The target is an XRE family transcriptional regulator from Campylobacterales.

Target sequence: MNKKINNLSTDELYILIGKNVARLRSEANLSQLELSLEMGNKSPSLVSAAELYANKRKFNIAQLHKIAKILDIDISEFFKEL

Starting antibody Fv, numbered sequentially along each chain: VH: QVQLVQSGAEVKKPGSSVKVSCKASGGRFNNNTVSWVRQAPGQGLEWMGWIVLLTGATNYAQKFQGRVIITADESSNTAYMELNSLKSEDTAVYYCAKDYQYRNRGGRKVRIGAFDIWGQGTMVTVSS VL: DIVLTQTPLSLPVSLGDQASISCRSSQSLVDKRSLQRFHWYLQKPGQSPKLLIYKVSDRFSGVPDRFSGSGSGTDFTLKISRVEAEDLGVYFCSQVTEAYAVTFGAGTKLELK

Computed backbone of the complex, before any changes:
């Protein structure tokens, strides 16, 4: 069974990315607020919405790069199948 | 091994400001936060705020909001704490401290808000 | 706004004694995370504080096994099974809230009788 990430719709891909951010953030023992503060934001609203892809809110590449640096992981981790 | 080296002791007059430096050496600061903690003579420890060196993001204890400015210079691996409108009650040793991040069994760095490395402290005396 | 209350504030001992230090939180530290962010530090005379115990019960690198931490929720304890001269100083408990706000207990001075 070979489900490749390229077979996902764009919406499904953003959902996958958001789920990976939530998982990796939780593994690092960070709340959504704490991650947001480390990113230089004042509230958790971007992180909470983008983790769920709520109303098509999503992380852009610059945000994913910053999160990867904060979590000390390779940016490719956000694309891992769950 | 990372070490935190702070600037020297200072004597200040009420109403003035002080800026204490904290230089990291022996390693990179990537993904580290630096906190500032003070200790008045014979008293306990009081957290003032932190900075994320990678992003420059800061968070301040409510007591110091509006009087404290924490900054960092990534190129010199140095964090700074500036305390304004000094009062005699601000006489204290000021420490910088680094957040401890350990790896769990899955190899992920975990944040717990413990301070594993402390600077040597900077005595700031505020007197007339 | 969490207050940590340490008892006793002064603990006189003889070398070789067992020592026990209590820290009580004004609010439960159990949260939705898997880890309680409650820690112990030792400050020896003339020195910076040093991390002793993290996550309630885990000894930091180089800390002897005569130190043990325990507790949950609001009640936390640090025990020293056999006090040595190098253990003298002031012990601080700490807690970390969401957003990395830190508070400390007032300290317990472990000193010779």
């Amino acid at each position: 069974m070979n489900k490749k990430i390229n077979n996902l719709s764009t919406d499904e891909l953003y959902i996958l990315i958001g789920k990976n951010v939530a998982r990796l953030r939780s593994e690092a023992n960070l709340s959504q607020l704490e991650l947001s503060l480390e990113m230089g934001n004042k509230s958790p609203s971007l992180v909470s919405a983008a983790e769920l892809y709520a109303n098509k809110r999503k992380f852009n590449i610059a945000q994913l790069h910053k999160i990867a640096k904060i979590l000390d992981i390779d940016i490719s981790e956000f694309f891992k199948e769950l | 091994q990372v070490q935190l080296v702070q600037s020297g002791a200072e004597v200040k007059k009420p109403g003035s400001s002080v800026k204490v430096s904290c230089k990291a050496s022996g390693g990179r600061f990537n993904n580290n936060t630096v906190s500032w903690v003070r200790q008045a003579p014979g008293q306990g420890l009081e957290w003032m705020g932190w900075i994320v060196l990678l992003t420059g993001a800061t968070n301040y204890a409510q007591k110091f909001q509006g009087r404290v400015i924490i900054t960092a210079d990534e190129s010199s691996n140095t964090a700074y704490m500036e305390l304004n409108s000094l009062k005699s009650e601000d006489t204290a040793v000021y420490y910088c401290a680094k957040d401890y991040q350990y790896r769990n069994r899955g190899g992920r760095k975990v944040r717990i808000g413990a301070f594993d490395i402390w600077g040597q402290g900077t005595m700031v005396t505020v007197s007339s | 706004d969490i207050v940590l209350t340490q008892t006793p504030l002064s603990l006189p001992v003889s070398l070789g004694d067992q020592a026990s230090i209590s820290c009580r939180s004004s609010q439960s530290l159990v949260d939705k995370r898997s880890l309680q962010r409650f820690h112990w530090y030792l400050q020896k005379p003339g020195q910076s504080p040093k991390l002793l115990i993290y996550k309630v019960s885990d000894r930091f690198s180089g800390v002897p096994d005569r130190f043990s931490g325990s507790g949950s929720g609001t009640d936390f304890t640090l025990k020293i099974s056999r006090v040595e001269a190098e253990d003298l100083g002031v012990y601080f408990c700490s807690q970390v809230t969401e957003a990395y706000a830190v508070t400390f207990g007032a300290g317990t001075k472990l000193e010779l009788k």

Every structure and outcome here is a computed prediction, not a laboratory measurement.

## Mutant 1: heavy 31 and 57

What's the call on heavy Asn31 to Asp with heavy Ala57 to Val: keep, cut or indifferent?

Prediction: Cut; binding worsens sharply.

Asp31 loses the hydrogen bond that Asn31 makes to the backbone of target Lys69, plausibly because a carboxylate lacks the amide's donor group. Val57 packs on target Gly40 instead of Glu38, while heavy Trp50 and Val52 lose their packing on target Leu37 and Glu38. Either substitution could be responsible.

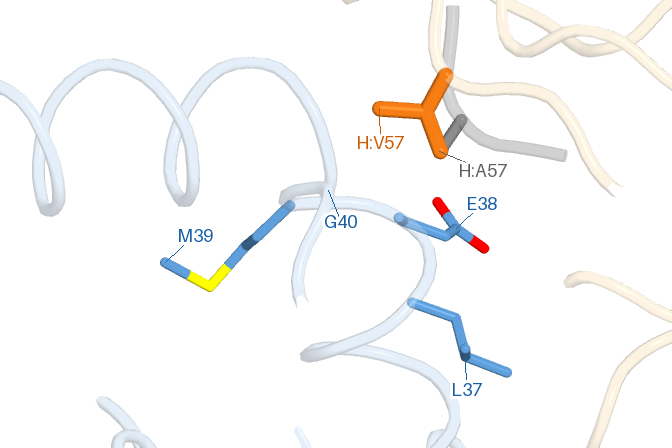
Heavy Ala57 to Val beside target Leu37 through Gly40, with the old side chain gray, the new one orange and the target blue. Throughout, dashed lines are the polar contacts of just the one model drawn; the description keeps to bonds found in a majority of the models.

## Mutant 2: heavy 54 and 57

How does heavy Leu54 to Ile with heavy Ala57 to Val stack up against the best design so far?

Prediction: Behind it on binding.

Leu54 rests against target Lys69 and Ile70, but Ile54 keeps only Lys69. Val57 touches target Glu38 and Gly40. Both losing mutants share this valine, hinting that bulk is unwelcome there, though neither isolates it.

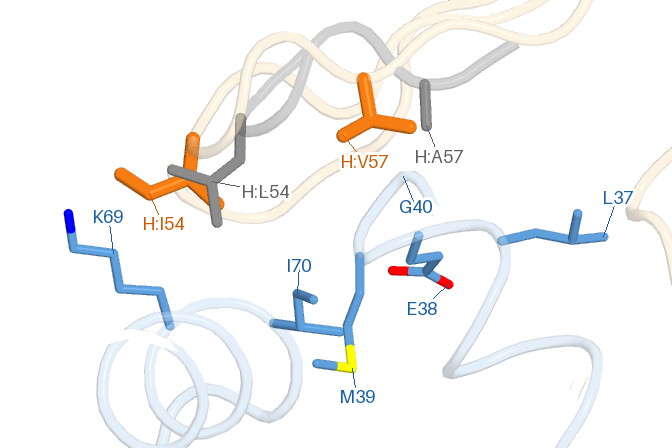
Heavy Ala57 to Val and Leu54 to Ile, with target Leu37 through Gly40, Lys69 and Ile70.

## Mutant 3: heavy 103

Would you keep or drop heavy Arg103 to Tyr?

Prediction: Either way; binding hardly shifts.

In CDR-H3, a salt bridge to target Asp72 becomes a hydrogen bond, and heavy Lys109 also loses its bridge to that aspartate. Charge pairing with Asp72 appears dispensable.

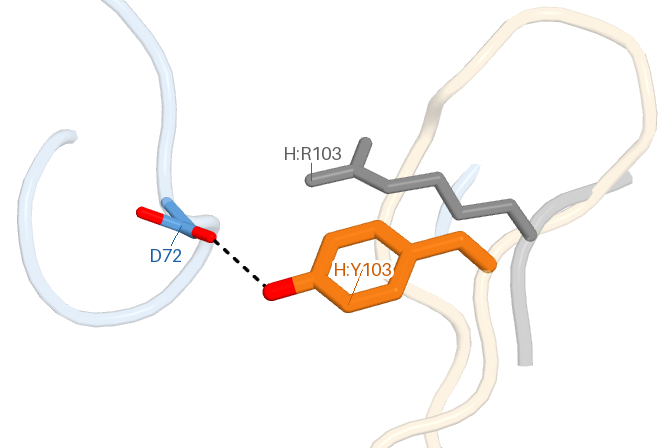
Heavy Arg103 to Tyr beside target Asp72.

## Mutant 4: heavy 52

What is the net effect of heavy Val52 to Leu?

Prediction: A large gain in binding.

Both residues pack on target Glu38, so the longer leucine may simply fill the space between CDR-H2 and that helix better. Heavy Asn31 gains a hydrogen bond to the backbone of target Ile70, while heavy Arg103 and Arg108 lose salt bridges to target Asp72 and Glu77. Fit seems to outweigh those charge pairs. Leu52 is carried forward.

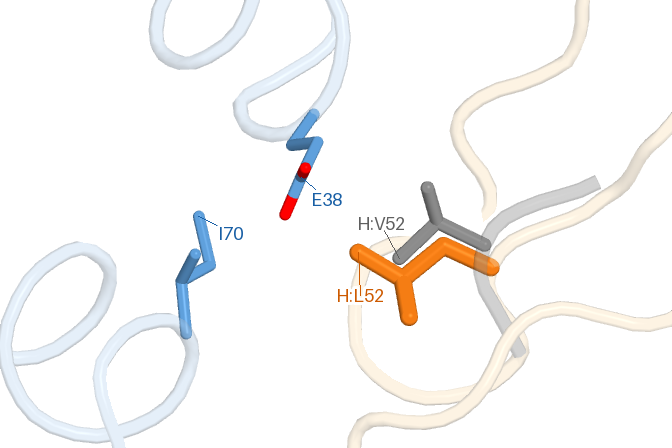
Heavy Val52 to Leu with target Glu38 and Ile70.

## Mutant 5: light 36, 98 and 100

Do light Gln36 to Met, Glu98 to Asp and Tyr100 to Phe together impair binding?

Prediction: No; binding is left about intact.

Light 36 has no steady target contact in either form. The shorter Asp98 gives up a hydrogen bond to target Ser31 and packing on Leu33, only grazing Glu34. Without a hydroxyl, Phe100 cannot hydrogen bond to target Glu38, and it lies against Leu30 and Glu34. These polar contacts look expendable, and the Leu52 design stays.

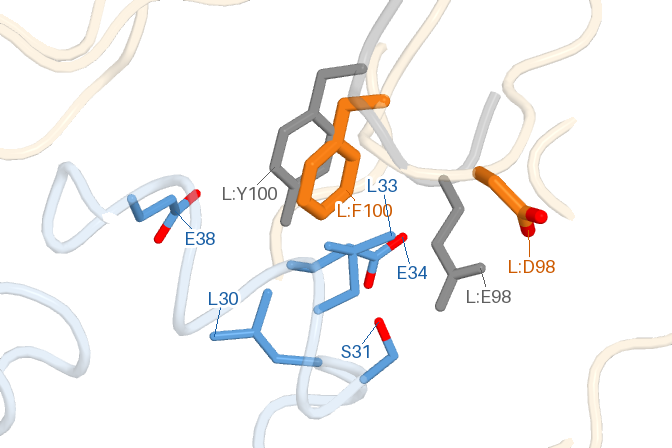
Light Tyr100 to Phe and Glu98 to Asp, with target Leu30, Ser31, Leu33, Glu34 and Glu38.

## Mutant 6: heavy 31 and 55, light 98

Keep, cut or indifferent: heavy Asn31 to Asp, heavy Thr55 to Val and light Glu98 to Ser?

Prediction: Cut; binding is much worse.

Asp31 trades a backbone hydrogen bond at target Ile70 for a position near the like-charged Asp72. Val55 lacks threonine's hydroxyl, losing the bond to the backbone of target Glu38, along with packing on Ile70. Ser98 only brushes target Ser31, Leu33 and Glu34. The lost backbone bonds are plausible culprits, but the effects cannot be separated.

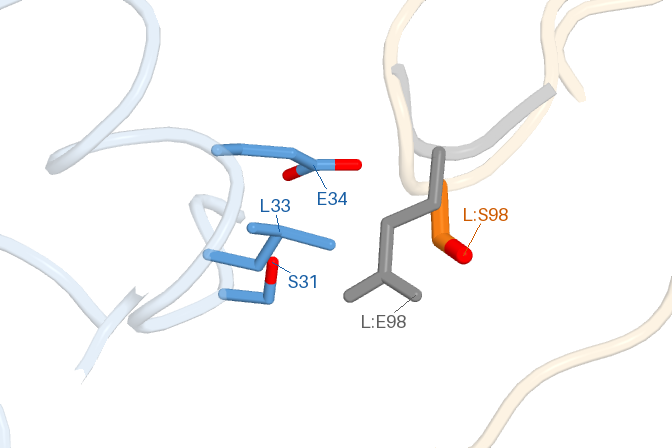
Light Glu98 to Ser with target Ser31, Leu33 and Glu34.

## Mutant 7: light 33 and 98

How does light Arg33 to Lys with light Glu98 to Thr compare with the best design so far?

Prediction: Roughly level on binding.

Arg33 contacts target Asn29 and forms a salt bridge with Glu34, whereas Lys33 hydrogen bonds to Ser26. Thr98 loses the bond to target Ser31 but removes a negative charge near Glu34. These changes may offset each other, or may all matter little.

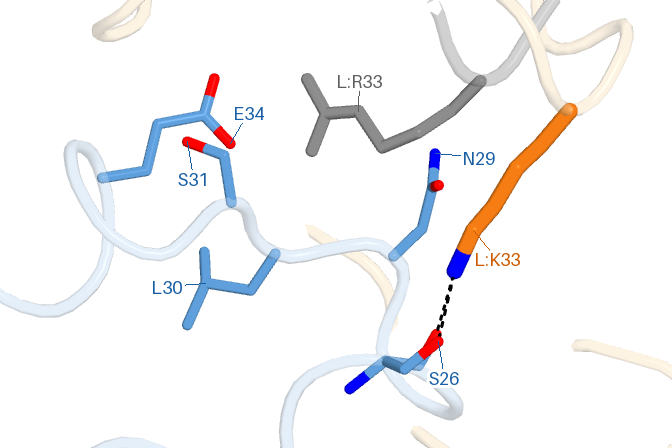
Light Arg33 to Lys with target Ser26, Asn29, Leu30, Ser31 and Glu34.

## Mutant 8: light 98

Would you keep light Glu98 to Asp on its own, or drop it?

Prediction: Either way; binding stays about the same.

Shortening the side chain withdraws it from target Ser31 and Leu33, but also eases its approach to the like-charged Glu34. Glutamate's contacts seem to offer little net benefit.

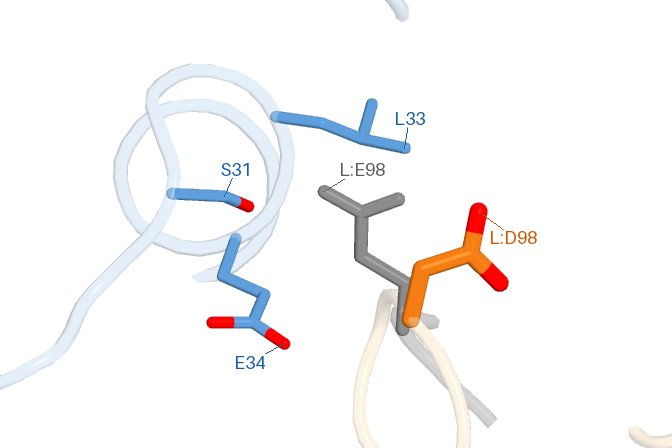
Light Glu98 to Asp with target Ser31, Leu33 and Glu34.

## Mutant 9: light 35

What does light Leu35 to Ala do to binding overall?

Prediction: No real net effect.

Leu35 only skims target Asn29, and alanine makes no lasting contact. This CDR-L1 side chain probably buries too little surface to be missed.

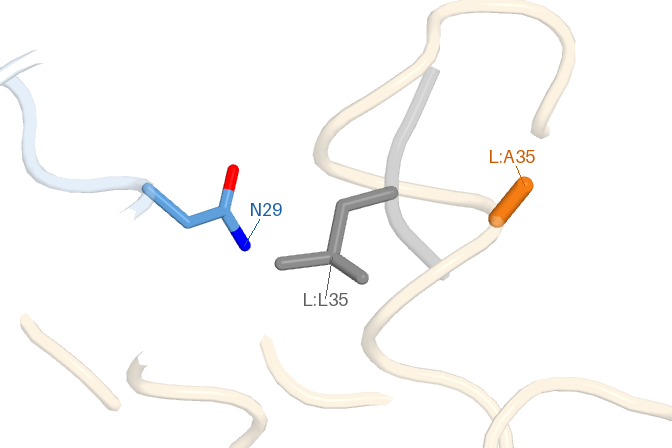
Light Leu35 to Ala near target Asn29.

## Mutant 10: heavy 53, light 100

Does heavy Leu53 to Pro with light Tyr100 to Phe impair binding?

Prediction: No, it improves binding.

Neither residue at heavy 53 holds a target contact, but proline could stiffen CDR-H2 between Leu52 and Leu54. Phe100 again exchanges its contacts with target Glu38 for hydrophobic packing on Leu30. It brought no gain within mutant 5, which points toward the proline or the pairing without proving either. Both substitutions are carried forward.

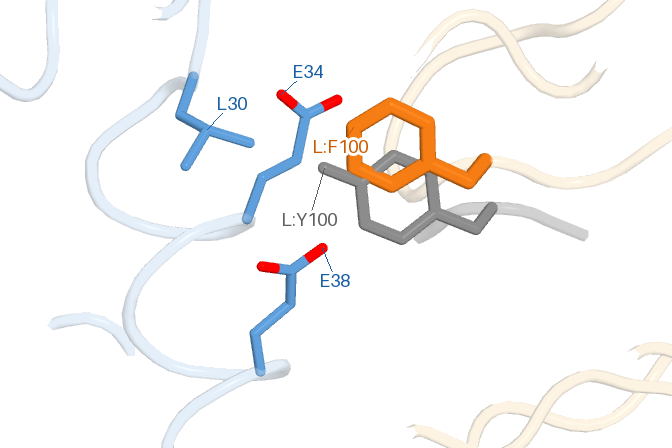
Light Tyr100 to Phe with target Leu30, Glu34 and Glu38.

## Mutant 11: light 36

What's the call on light Gln36 to Met: keep, cut or indifferent?

Prediction: Indifferent; binding is flat.

Neither side chain engages the target. Neighboring light Arg37 picks up a salt bridge to target Glu34, with no evident payoff.

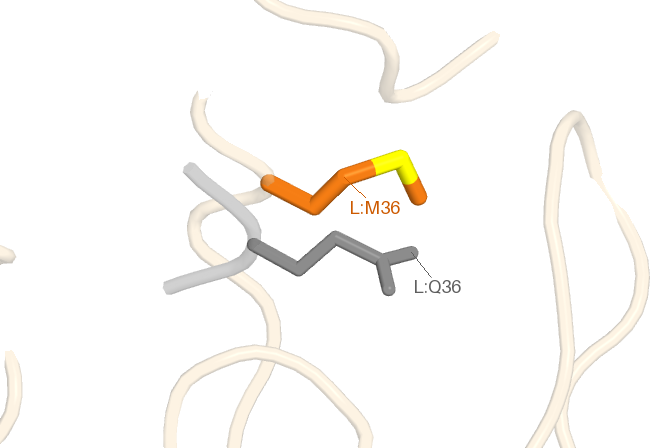
Light Gln36 to Met, with no target residue close enough to draw.

## Mutant 12: heavy 50

Where does heavy Trp50 to Gly stand against the best design so far?

Prediction: Far behind it on binding.

The broad indole ring packs on target Leu37 and Glu38, and glycine leaves nothing in its place. Light Ala99 also loses its backbone hydrogen bond to target Glu34. This single substitution suggests that Trp50 is an anchor, and perhaps a support for the surrounding loops.

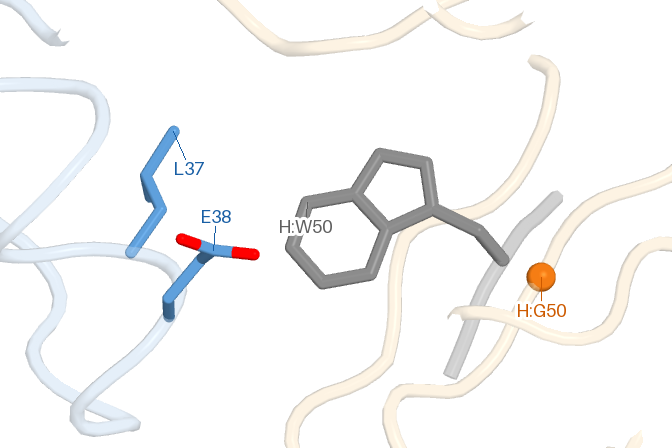
Heavy Trp50 to Gly with target Leu37 and Glu38.

## Mutant 13: heavy 54 and 108, light 33

Would you keep or drop the combination of heavy Leu54 to Arg, heavy Arg108 to Ser and light Arg33 to Leu?

Prediction: Drop it; binding suffers badly.

Arg54 loses target Ile70 and sets a positive side chain against Lys69. Ser108 still touches target Glu27 but forfeits the salt bridges to Glu27 and Glu77. Light Leu33 packs on target Asn29, which the arginine hardly reached. The heavy substitutions look the likelier causes, though neither is isolated.

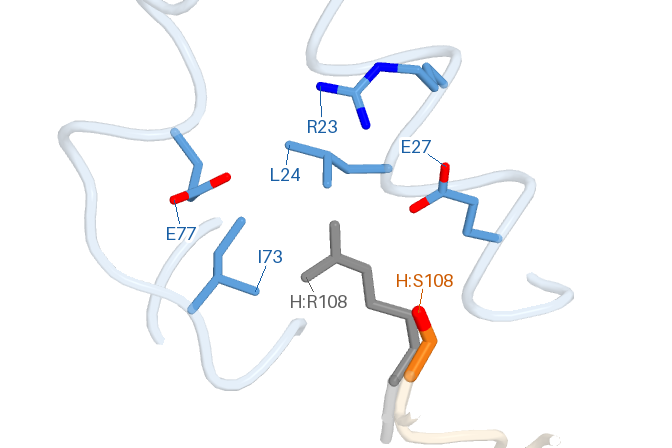
Heavy Arg108 to Ser with target Arg23, Leu24, Glu27, Ile73 and Glu77.

## Mutant 14: heavy 52 and 103

What is the net effect of heavy Leu52 to Pro with heavy Arg103 to Lys?

Prediction: A large loss in binding.

Pro52 scarcely reaches target Glu38, and heavy Leu54 slips off target Ile70. Lys103 keeps its charge but loses the bridge to target Asp72. Since position 103 tolerated tyrosine earlier, suspicion falls on Pro52, which removes packing and, next to Pro53, may distort the loop.

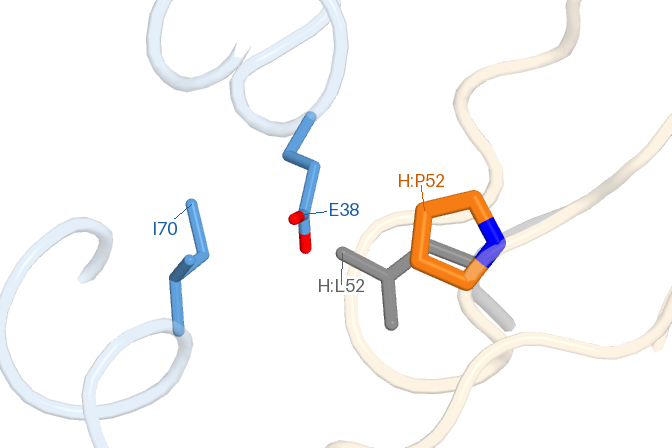
Heavy Leu52 to Pro with target Glu38 and Ile70.

## Mutant 15: heavy 31 and 108

Does heavy Asn31 to Tyr with heavy Arg108 to His impair binding?

Prediction: Yes, binding is impaired.

Tyr31 leans on target Lys69 instead of hydrogen bonding to its backbone. His108, shorter and mostly uncharged, hydrogen bonds to target Glu27 but loses the salt bridges to Glu27 and Glu77. Either change could account for the decline.

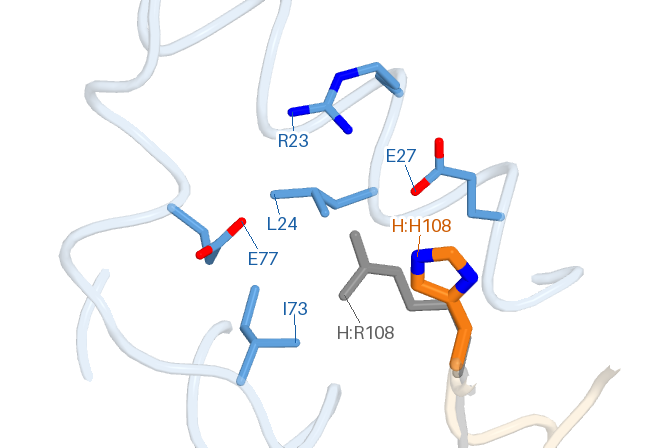
Heavy Arg108 to His with target Arg23, Leu24, Glu27, Ile73 and Glu77.

## Mutant 16: heavy 108, light 33

Keep, cut or indifferent: heavy Arg108 to Lys with light Arg33 to Tyr?

Prediction: Cut; binding worsens.

Lys108 preserves the bridge to target Glu27 but misses Glu77. Light Tyr33 adds packing on target Ser26 and Asn29 and a hydrogen bond to the Leu30 backbone. Arginine's broad guanidinium may be better at spanning the glutamates, despite nearby target Arg23, although the tyrosine could also be at fault.

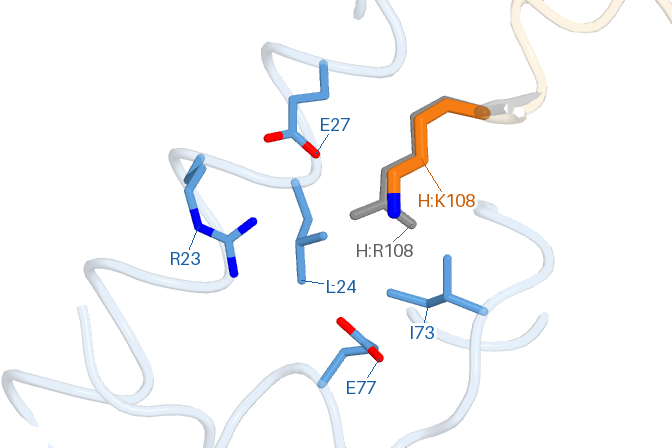
Heavy Arg108 to Lys with target Arg23, Leu24, Glu27, Ile73 and Glu77.

## Mutant 17: heavy 57, light 98 and 99

How do heavy Ala57 to Gly, light Glu98 to Asp and light Ala99 to Gly together stack up against the best design so far?

Prediction: Ahead of it on binding.

Gly57 gives up alanine's packing on target Glu38, while nearby heavy Asn59 settles against target Leu37. Light Asp98 now hydrogen bonds to target Ser31 and packs on Leu33, and Gly99 retains the backbone bond to Glu34. The glycines may let their loops sit more comfortably along this helix. All three substitutions are carried forward.

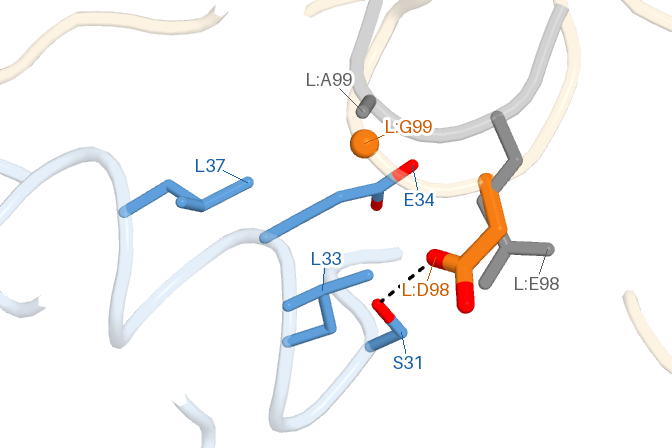
Light Glu98 to Asp and Ala99 to Gly, with target Ser31, Leu33, Glu34 and Leu37.

## Mutant 18: light 98

Would you keep or drop the reversion of light Asp98 to Glu?

Prediction: Either way; binding barely moves.

Glutamate retains the hydrogen bond to target Ser31 and adds packing on Ser31 and Glu34, to no clear benefit. The previous gain therefore probably comes from one or both glycines. Asp98 stays.

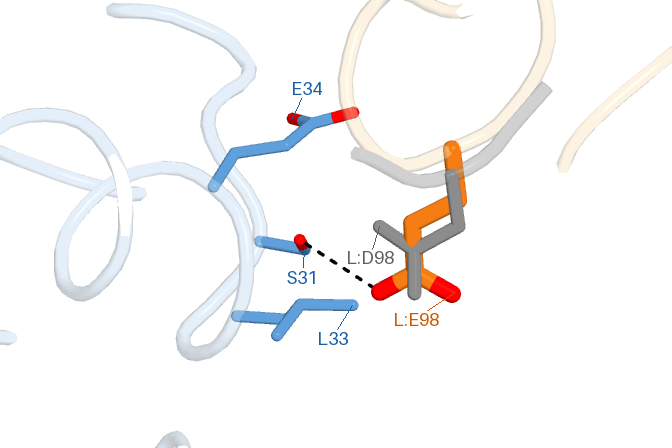
Light Asp98 to Glu with target Ser31, Leu33 and Glu34.

## What the predictions favor

The best design overall is mutant 17, which carries heavy Leu52, Pro53 and Gly57 with light Asp98, Gly99 and Phe100. It has a confidently modelled interface and is predicted to bind far better than the starting antibody.

Final sequence: VH: QVQLVQSGAEVKKPGSSVKVSCKASGGRFNNNTVSWVRQAPGQGLEWMGWILPLTGGTNYAQKFQGRVIITADESSNTAYMELNSLKSEDTAVYYCAKDYQYRNRGGRKVRIGAFDIWGQGTMVTVSS VL: DIVLTQTPLSLPVSLGDQASISCRSSQSLVDKRSLQRFHWYLQKPGQSPKLLIYKVSDRFSGVPDRFSGSGSGTDFTLKISRVEAEDLGVYFCSQVTDGFAVTFGAGTKLELK

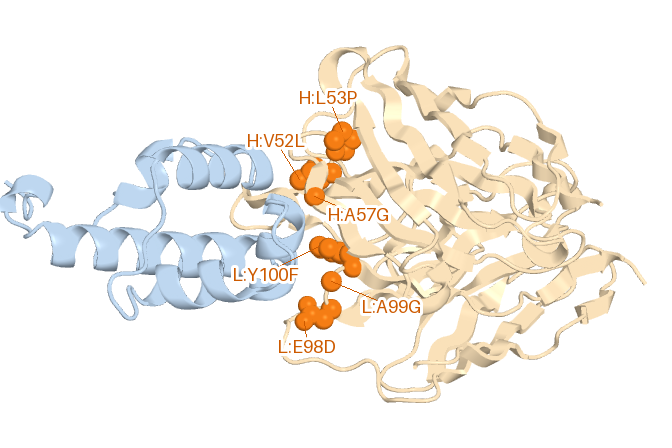
The final complex, with the target pale blue, the binder pale orange and side chains that differ from the start as orange spheres.

Above all, the predictions favor close packing around target Leu37, Glu38 and Ile70. The strongest evidence supports a large aromatic at heavy 50 and leucine at heavy 52. Combined substitutions also suggest leucine at heavy 54, proline at heavy 53, and small residues at heavy 57 and light 99.

Around that core, the favored designs hydrogen bond to the target backbone through heavy Asn31 and Thr55, and reach target Glu27 and Glu77 with heavy Arg108. Every mutant replacing these residues falls behind, though always with other substitutions present. Heavy Arg111 and light Arg37 also pair with target Glu38 and Glu34 but are untested. Light 35, 36 and 98 and heavy 103 leave room for variation.

The clearest thing to avoid is stripping the side chain from heavy 50. Proline at heavy 52, valine at heavy 57 and a negative charge at heavy 31, near target Asp72, also look unfavorable.